Engineer: How does an antibody grip a site made mostly of loops, where aromatic rings and prolines lie among polar and charged side chains? The target is a type II toxin-antitoxin mRNA interferase toxin of the RelE/StbE family, from candidate phyla bacteria.

Target sequence: MEIIYTSKFRREYKRLPDKIKSIAEQNEKVFRDNPFNPALDTHKLHGRLKEFWSFSIGYKYRIIFEFANKDTAYFHSTGNHDIYQ

Starting antibody Fv: VH: QVQLVQSGAEVKKPGASVKVSCKASGYTFTDYFINWMRQAPGQGLEWMGWIHVVMEYTTYADKFQGRVTFTLDTSISTAYMELSRLRSDDTAVYYCARMPYGKGQYYIDKWGQGTLVTVSS VL: DVVMTQSPLSLPVTLGQPASISCRSSQSLLSNIGITYLHWYLQKPGQSPQLLIYLVSNRGWGVPDRFSGSGSGTDFTLKISRVEAEDVGVYYCMQYSHLPPTFGQGTKLEIK

Predicted structure:
Amino acid sequence: MEIIYTSKFRREYKRLPDKIKSIAEQNEKVFRDNPFNPALDTHKLHGRLKEFWSFSIGYKYRIIFEFANKDTAYFHSTGNHDIYQ
Amino acid sequence: QVQLVQSGAEVKKPGASVKVSCKASGYTFTDYFINWMRQAPGQGLEWMGWIHVVMEYTTYADKFQGRVTFTLDTSISTAYMELSRLRSDDTAVYYCARMPYGKGQYYIDKWGQGTLVTVSS
Amino acid sequence: DVVMTQSPLSLPVTLGQPASISCRSSQSLLSNIGITYLHWYLQKPGQSPQLLIYLVSNRGWGVPDRFSGSGSGTDFTLKISRVEAEDVGVYYCMQYSHLPPTFGQGTKLEIK
Repeated sequence: MEIIYTSKFRREYKRLPDKIKSIAEQNEKVFRDNPFNPALDTHKLHGRLKEFWSFSIGYKYRIIFEFANKDTAYFHSTGNHDIYQ
Repeated sequence: QVQLVQSGAEVKKPGASVKVSCKASGYTFTDYFINWMRQAPGQGLEWMGWIHVVMEYTTYADKFQGRVTFTLDTSISTAYMELSRLRSDDTAVYYCARMPYGKGQYYIDKWGQGTLVTVSS
Repeated sequence: DVVMTQSPLSLPVTLGQPASISCRSSQSLLSNIGITYLHWYLQKPGQSPQLLIYLVSNRGWGVPDRFSGSGSGTDFTLKISRVEAEDVGVYYCMQYSHLPPTFGQGTKLEIK
């Protein structure tokens, strides 16, 4: 799985707590191998984010992403509950 | 009335391929993974892999990588498993099963009736 | 791969008596999101497997309350408070916490 990071994602990633960044790096490796690994708790979003997905990076933190195709994903946003807004 | 109805038993020679169908009814087909398992006579269950019905994203167990292919026809709510280069130790009952995905899921809740594939010379 | 080890592999039980099946994993099944994907299936003679217990301790739909599951980490138990004739079959534990998902060897429960 190839990952493309948006400018929004990069800014939000920098603001993550250090322990969350560490988990995010680990879970990104898991995502590259299999985005549906149960450890990620990957699920599709609803409402205005209907085209998007999210997976866990520990605690209440998640990454919002979309599939460009089955081999490429765009990471759009990251943070706790507020990233759904 | 959730059902997974599989195709009938098959007898194959070594080196051939088999394609097992699994027709789903009574639920929204696109809301679940389809898992495939097998069970050799008198033995335990072995996971072969899964397919995500919407994304068609497949994961194959290493043992079957390169010999197994999972496909779908969502217009008829049907999943397929094709196993190639058959050997006598591929003789087993093959099962399809559905699995919900999302938060706190990842448990198989319904199994097909099984398809016996016999590989003999 | 995570190895799931069941004990005993053969379980003859007197009708009406309790039964207990152990399942141990070679790695912790607690995920980093706090969920343990450990499940139990019953395969009755001549049938496909059916869900018995999911996520350690939740009974599947229509499963009698004489069945209960417990455990954490690497050590899990299925209990039947009073064995009935319909409980005959092979019991499997299964984990989904790690890819690939894996099954225990099975425990054959018989009425003696």

Analyst: It has to cover the nonpolar surfaces without leaving buried polar groups short of partners. Every structure and outcome here is a computed prediction, with no measurement behind it. H: and L: mark the antibody's heavy and light chains, target residues have no prefix, and numbering is sequential along each chain. Each candidate is compared with the working design, the best one so far.

Engineer: H:M55 in CDR-H2 rests against the target's F67. What does H:M55->L do?

Analyst: The prediction is essentially unchanged, so methionine stays. Leucine touches F36 and W53 as well as F67, and L:I33 picks up A39, L40 and G58. These added contacts bring no evident advantage.

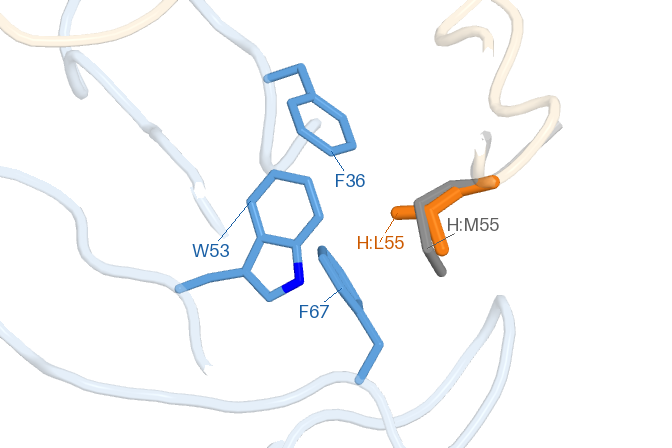
H:M55->L, with the old side chain in gray, the new one in orange, and target residues F36, W53 and F67 in blue. These views use one predicted model apiece and draw its polar contacts as dashes; the text follows the consensus of the predictions, so the two can differ.

Engineer: L:L99 in CDR-L3 lies against N37 and P38. What about L:L99->V?

Analyst: That is expected to hurt. No reliable pose emerges, so the new contacts are unknown. Valine is shorter and may fail to reach that target loop.

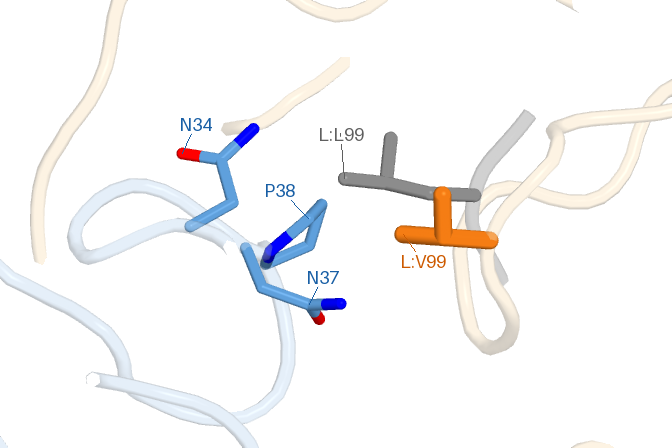
L:L99->V beside target residues N34, N37 and P38.

Engineer: L:Y37 in CDR-L1 also touches P38. How does L:Y37->R fare?

Analyst: It is predicted to strengthen binding and enters the working design. Arginine still lies against P38, and adds a hydrogen bond to its backbone and a salt bridge with D41. The likely benefit is that one long side chain serves both the proline and the nearby acid.

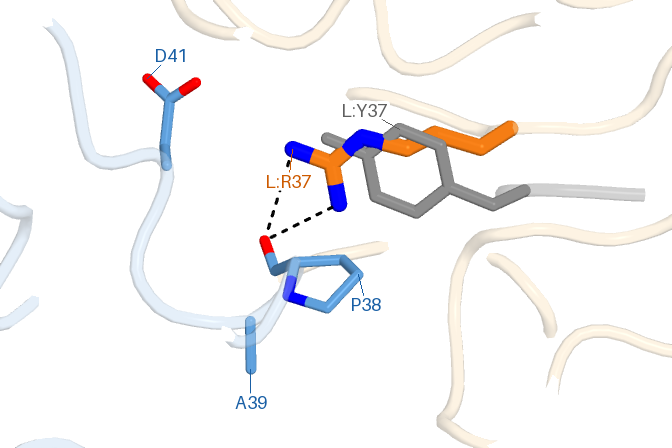
L:Y37->R with target residues P38, A39 and D41.

Engineer: H:K103 in CDR-H3 now only grazes D41 and H43. What happens with H:K103->P?

Analyst: It comes out level in the prediction, and lysine is retained. Proline settles against H43. Apparently the lysine's charge contributes little, and the loop tolerates a more constrained residue.

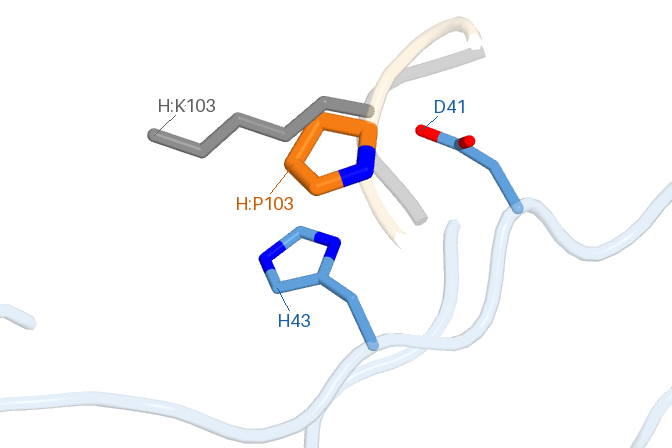
H:K103->P near target residues D41 and H43.

Engineer: Its neighbor H:G104 makes a backbone hydrogen bond to D41. And H:G104->L?

Analyst: The mutation is computed to be unfavorable. Leucine contacts D41 and H43, but the hydrogen bond disappears and L:R37 loses its packing against P38. Glycine probably allows a close backbone approach that a bulky side chain disturbs.

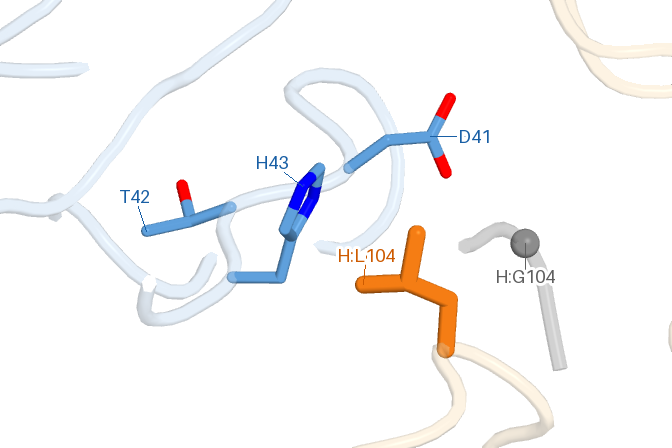
H:G104->L alongside target residues D41, T42 and H43.

Engineer: L:I33 in CDR-L1 leans on D41. What does L:I33->Y give?

Analyst: Predicted binding is about the same, so isoleucine remains. Tyrosine hydrogen bonds to N27 and lies against S56 and G58, which may simply compensate for leaving D41.

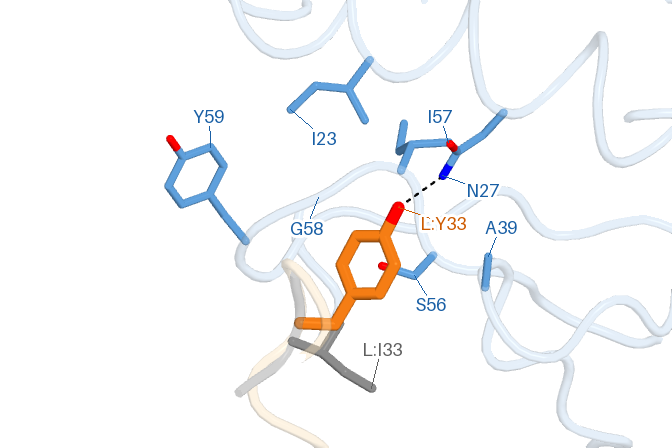
L:I33->Y among target residues including N27, S56 and G58.

Engineer: In the working design, H:M55 touches F36 and F67. What about H:M55->A?

Analyst: This candidate comes out ahead in the prediction and becomes the working design. Alanine meets F36 and W53, while H:H52 and H:V54 both gain contact with W53. H:Y57 gains N34 and gives up M1 and K70, including a hydrogen bond to the K70 backbone. Removing bulk seems to let the whole of CDR-H2 reseat against the target's aromatic rings.

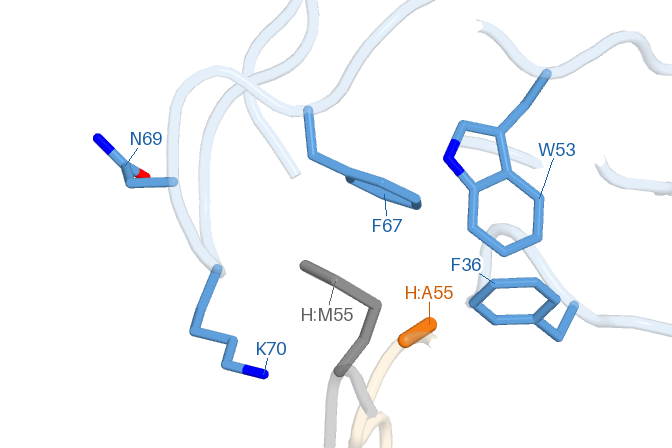
H:M55->A with target residues F36, W53, F67, N69 and K70.

Engineer: With that alanine in place, the backbone of H:K103 hydrogen bonds to D41. How does H:K103->P do in this setting?

Analyst: Again it is computed to be neutral, and it is not carried forward. Proline, which has no backbone NH, loses the bond and touches H43 instead. The exchange appears roughly even.

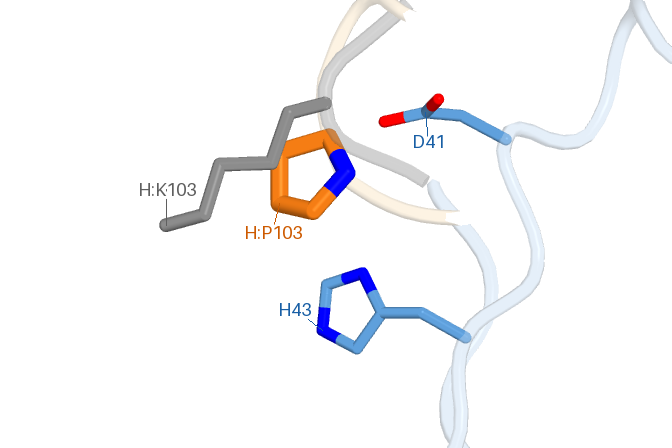
H:K103->P beside target residues D41 and H43.

Engineer: H:Y101 in CDR-H3 currently sits against H43. What follows from H:Y101->A?

Analyst: The candidate is expected to be a much stronger binder, and it takes over as the working design. Alanine only brushes T42 and H43, while H:W50 loses P38 and L:L99 loses a contact with N34. The contacts do not explain so large a gain. Perhaps the tyrosine ring is awkward to accommodate, but that is conjecture.

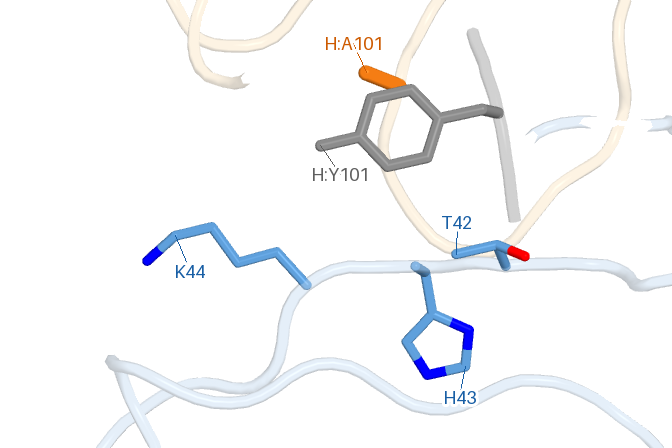
H:Y101->A near target residues T42, H43 and K44.

Engineer: L:R37 touches P38, hydrogen bonds to its backbone and pairs with D41. What does L:R37->W do?

Analyst: It is predicted to weaken binding. Tryptophan keeps the packing against P38 but makes neither polar interaction. Elsewhere, H:W50 regains P38 and H:Y57 loses N34. Both tyrosine and tryptophan trail arginine here, which suggests that covering the proline is only part of this position's job.

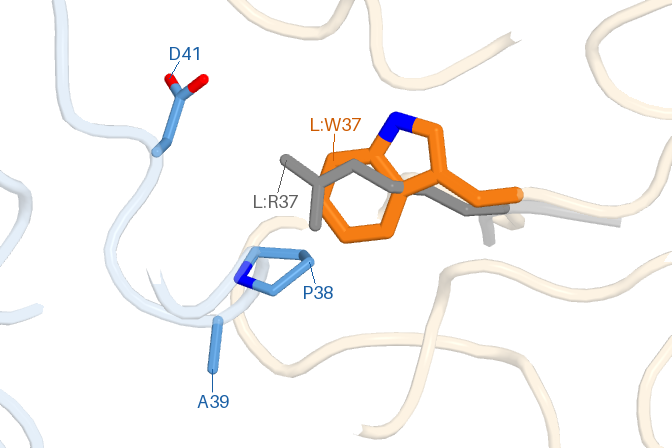
L:R37->W alongside target residues P38, A39 and D41.

Engineer: H:H52 in CDR-H2 contacts both F36 and W53. How about H:H52->I?

Analyst: That one comes out far behind in the prediction. Isoleucine keeps only F36, and H:A55 loses both rings. The flat histidine probably fits these aromatics in a way a branched side chain cannot, and may help position the rest of the loop.

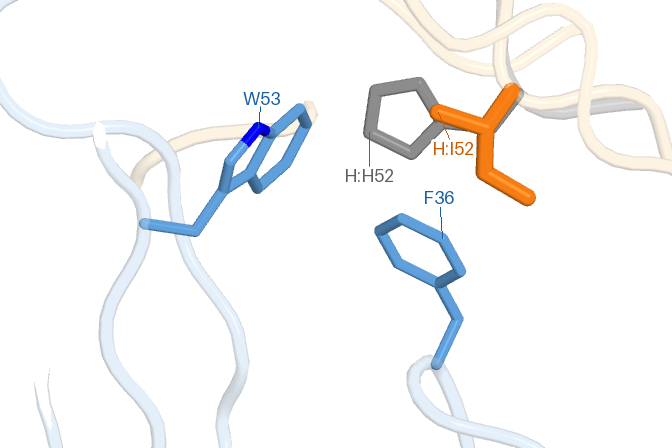
H:H52->I with target residues F36 and W53.

Engineer: L:I33 still rests on D41. What is the effect of L:I33->A?

Analyst: A weaker binder is expected. Alanine has no consistent contact with the target. It is presumably too short to reach, and unlike tyrosine it finds nothing to replace D41.

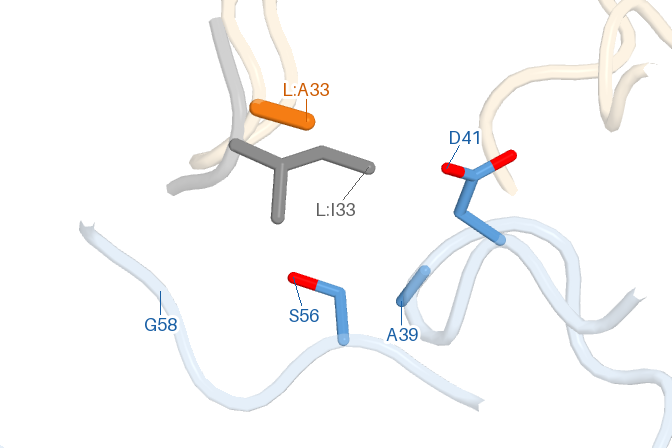
L:I33->A near target residues A39, D41, S56 and G58.

Engineer: H:A55 lies against F36 and W53. What happens with H:A55->L?

Analyst: It is computed to be strongly unfavorable. Leucine touches F36 and F67, but this position, H:H52 and H:V54 all lose W53. A new hydrogen bond between the backbones of H:G102 and K44 does not make up for it. Leucine's earlier tie with methionine is consistent with both being too large for the seating that alanine allows.

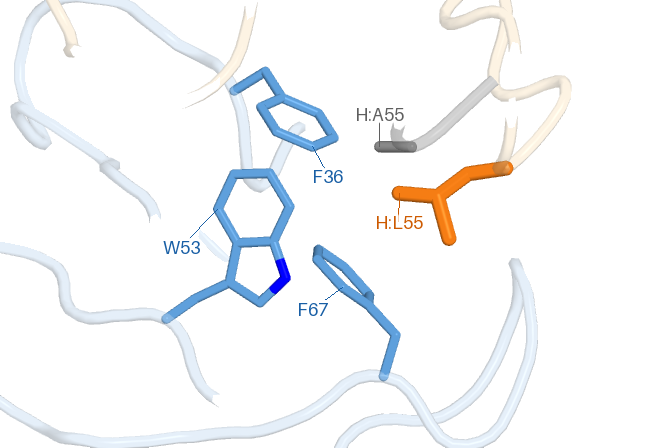
H:A55->L beside target residues F36, W53 and F67.

Engineer: From the same alanine on F36 and W53, what about H:A55->W?

Analyst: It is expected to hurt a great deal. Tryptophan reaches F36, F67, N69 and K70, while H:Y57 trades N34 for M1, F67 and a hydrogen bond to the K70 backbone. H:H52 and H:V54 again lose W53. Bulk here seems to steer the loop toward F67 and away from W53, and the wider reach does not repay that.

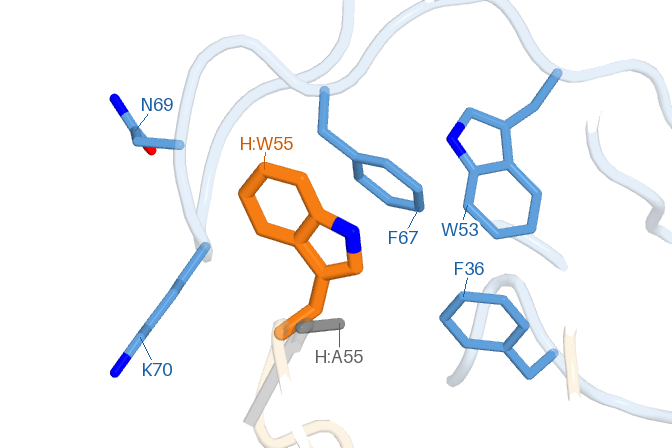
H:A55->W, with the old binder laid onto the new pose, near target residues F36, W53, F67, N69 and K70.

Engineer: H:F33 in CDR-H1 meets the target's F36. How does H:F33->L compare?

Analyst: It comes out behind in the prediction. Leucine makes no lasting contact with the target, so being hydrophobic is apparently insufficient without the ring's reach and flat face.

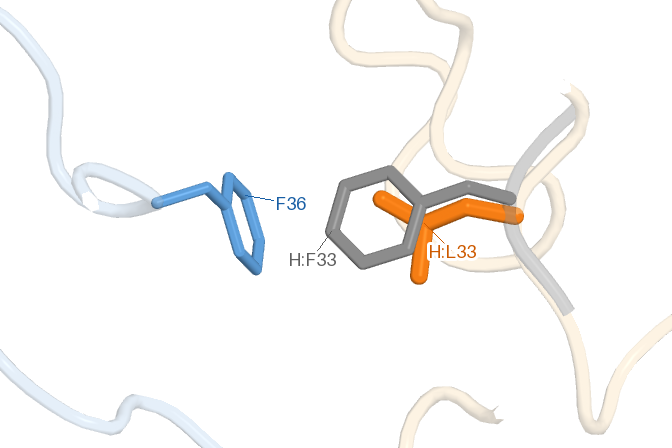
H:F33->L with target residue F36.

Engineer: Returning to L:I33 and its contact with D41, what does L:I33->R do?

Analyst: The mutation is predicted to weaken binding. Arginine stays against D41, forms a salt bridge with it and hydrogen bonds to the Y59 backbone, while L:L99 regains N34. However, the new charge lies close to the target's R62. That repulsion may outweigh the gains, especially as D41 already has a partner in L:R37.

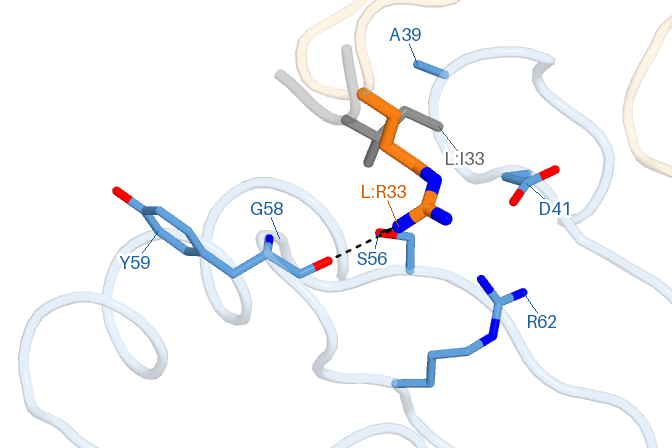
L:I33->R among target residues including D41, Y59 and R62.

Engineer: Which design is best overall?

Analyst: The one carrying L:Y37->R, H:M55->A and H:Y101->A. It is expected to be a much stronger binder than the start, and its interface is modelled with confidence.

Its sequence: VH: QVQLVQSGAEVKKPGASVKVSCKASGYTFTDYFINWMRQAPGQGLEWMGWIHVVAEYTTYADKFQGRVTFTLDTSISTAYMELSRLRSDDTAVYYCARMPAGKGQYYIDKWGQGTLVTVSS VL: DVVMTQSPLSLPVTLGQPASISCRSSQSLLSNIGITRLHWYLQKPGQSPQLLIYLVSNRGWGVPDRFSGSGSGTDFTLKISRVEAEDVGVYYCMQYSHLPPTFGQGTKLEIK

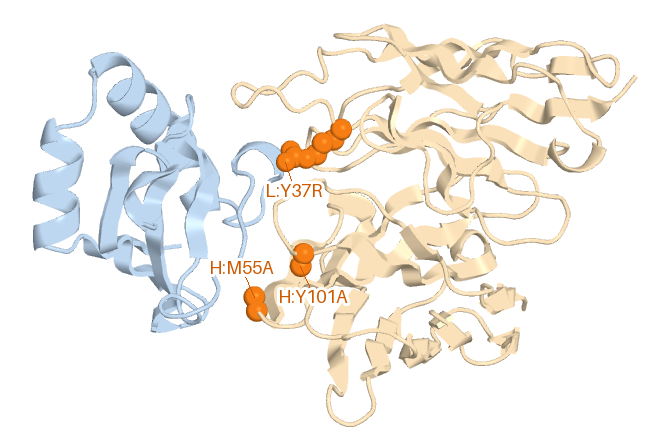
The whole complex, with the target in pale blue, the binder in pale orange, and the side chains that differ from the start as orange spheres.

Engineer: What does this target want from a binder?

Analyst: The predictions favor a close fit around F36 and W53. H:F33, H:W50, H:H52 and H:Y57 surround F36 with rings, and aliphatic replacements at H:F33 and H:H52 are computed to be unfavorable. The small H:A55 appears to let H:H52 and H:V54 reach W53. Along the same target loop, the predictions prefer leucine to valine at L:L99, against N37 and P38, and favor arginine at L:R37 to engage both P38 and D41.

In CDR-H3 they favor small residues at H:A101 and H:G104, the latter offering its backbone to D41, while H:K103 tolerates proline. L:I33 suits a sizeable uncharged side chain, either isoleucine or tyrosine. They argue against bulk at H:A55 or H:G104, positive charge near R62, and extra contacts bought by giving up W53.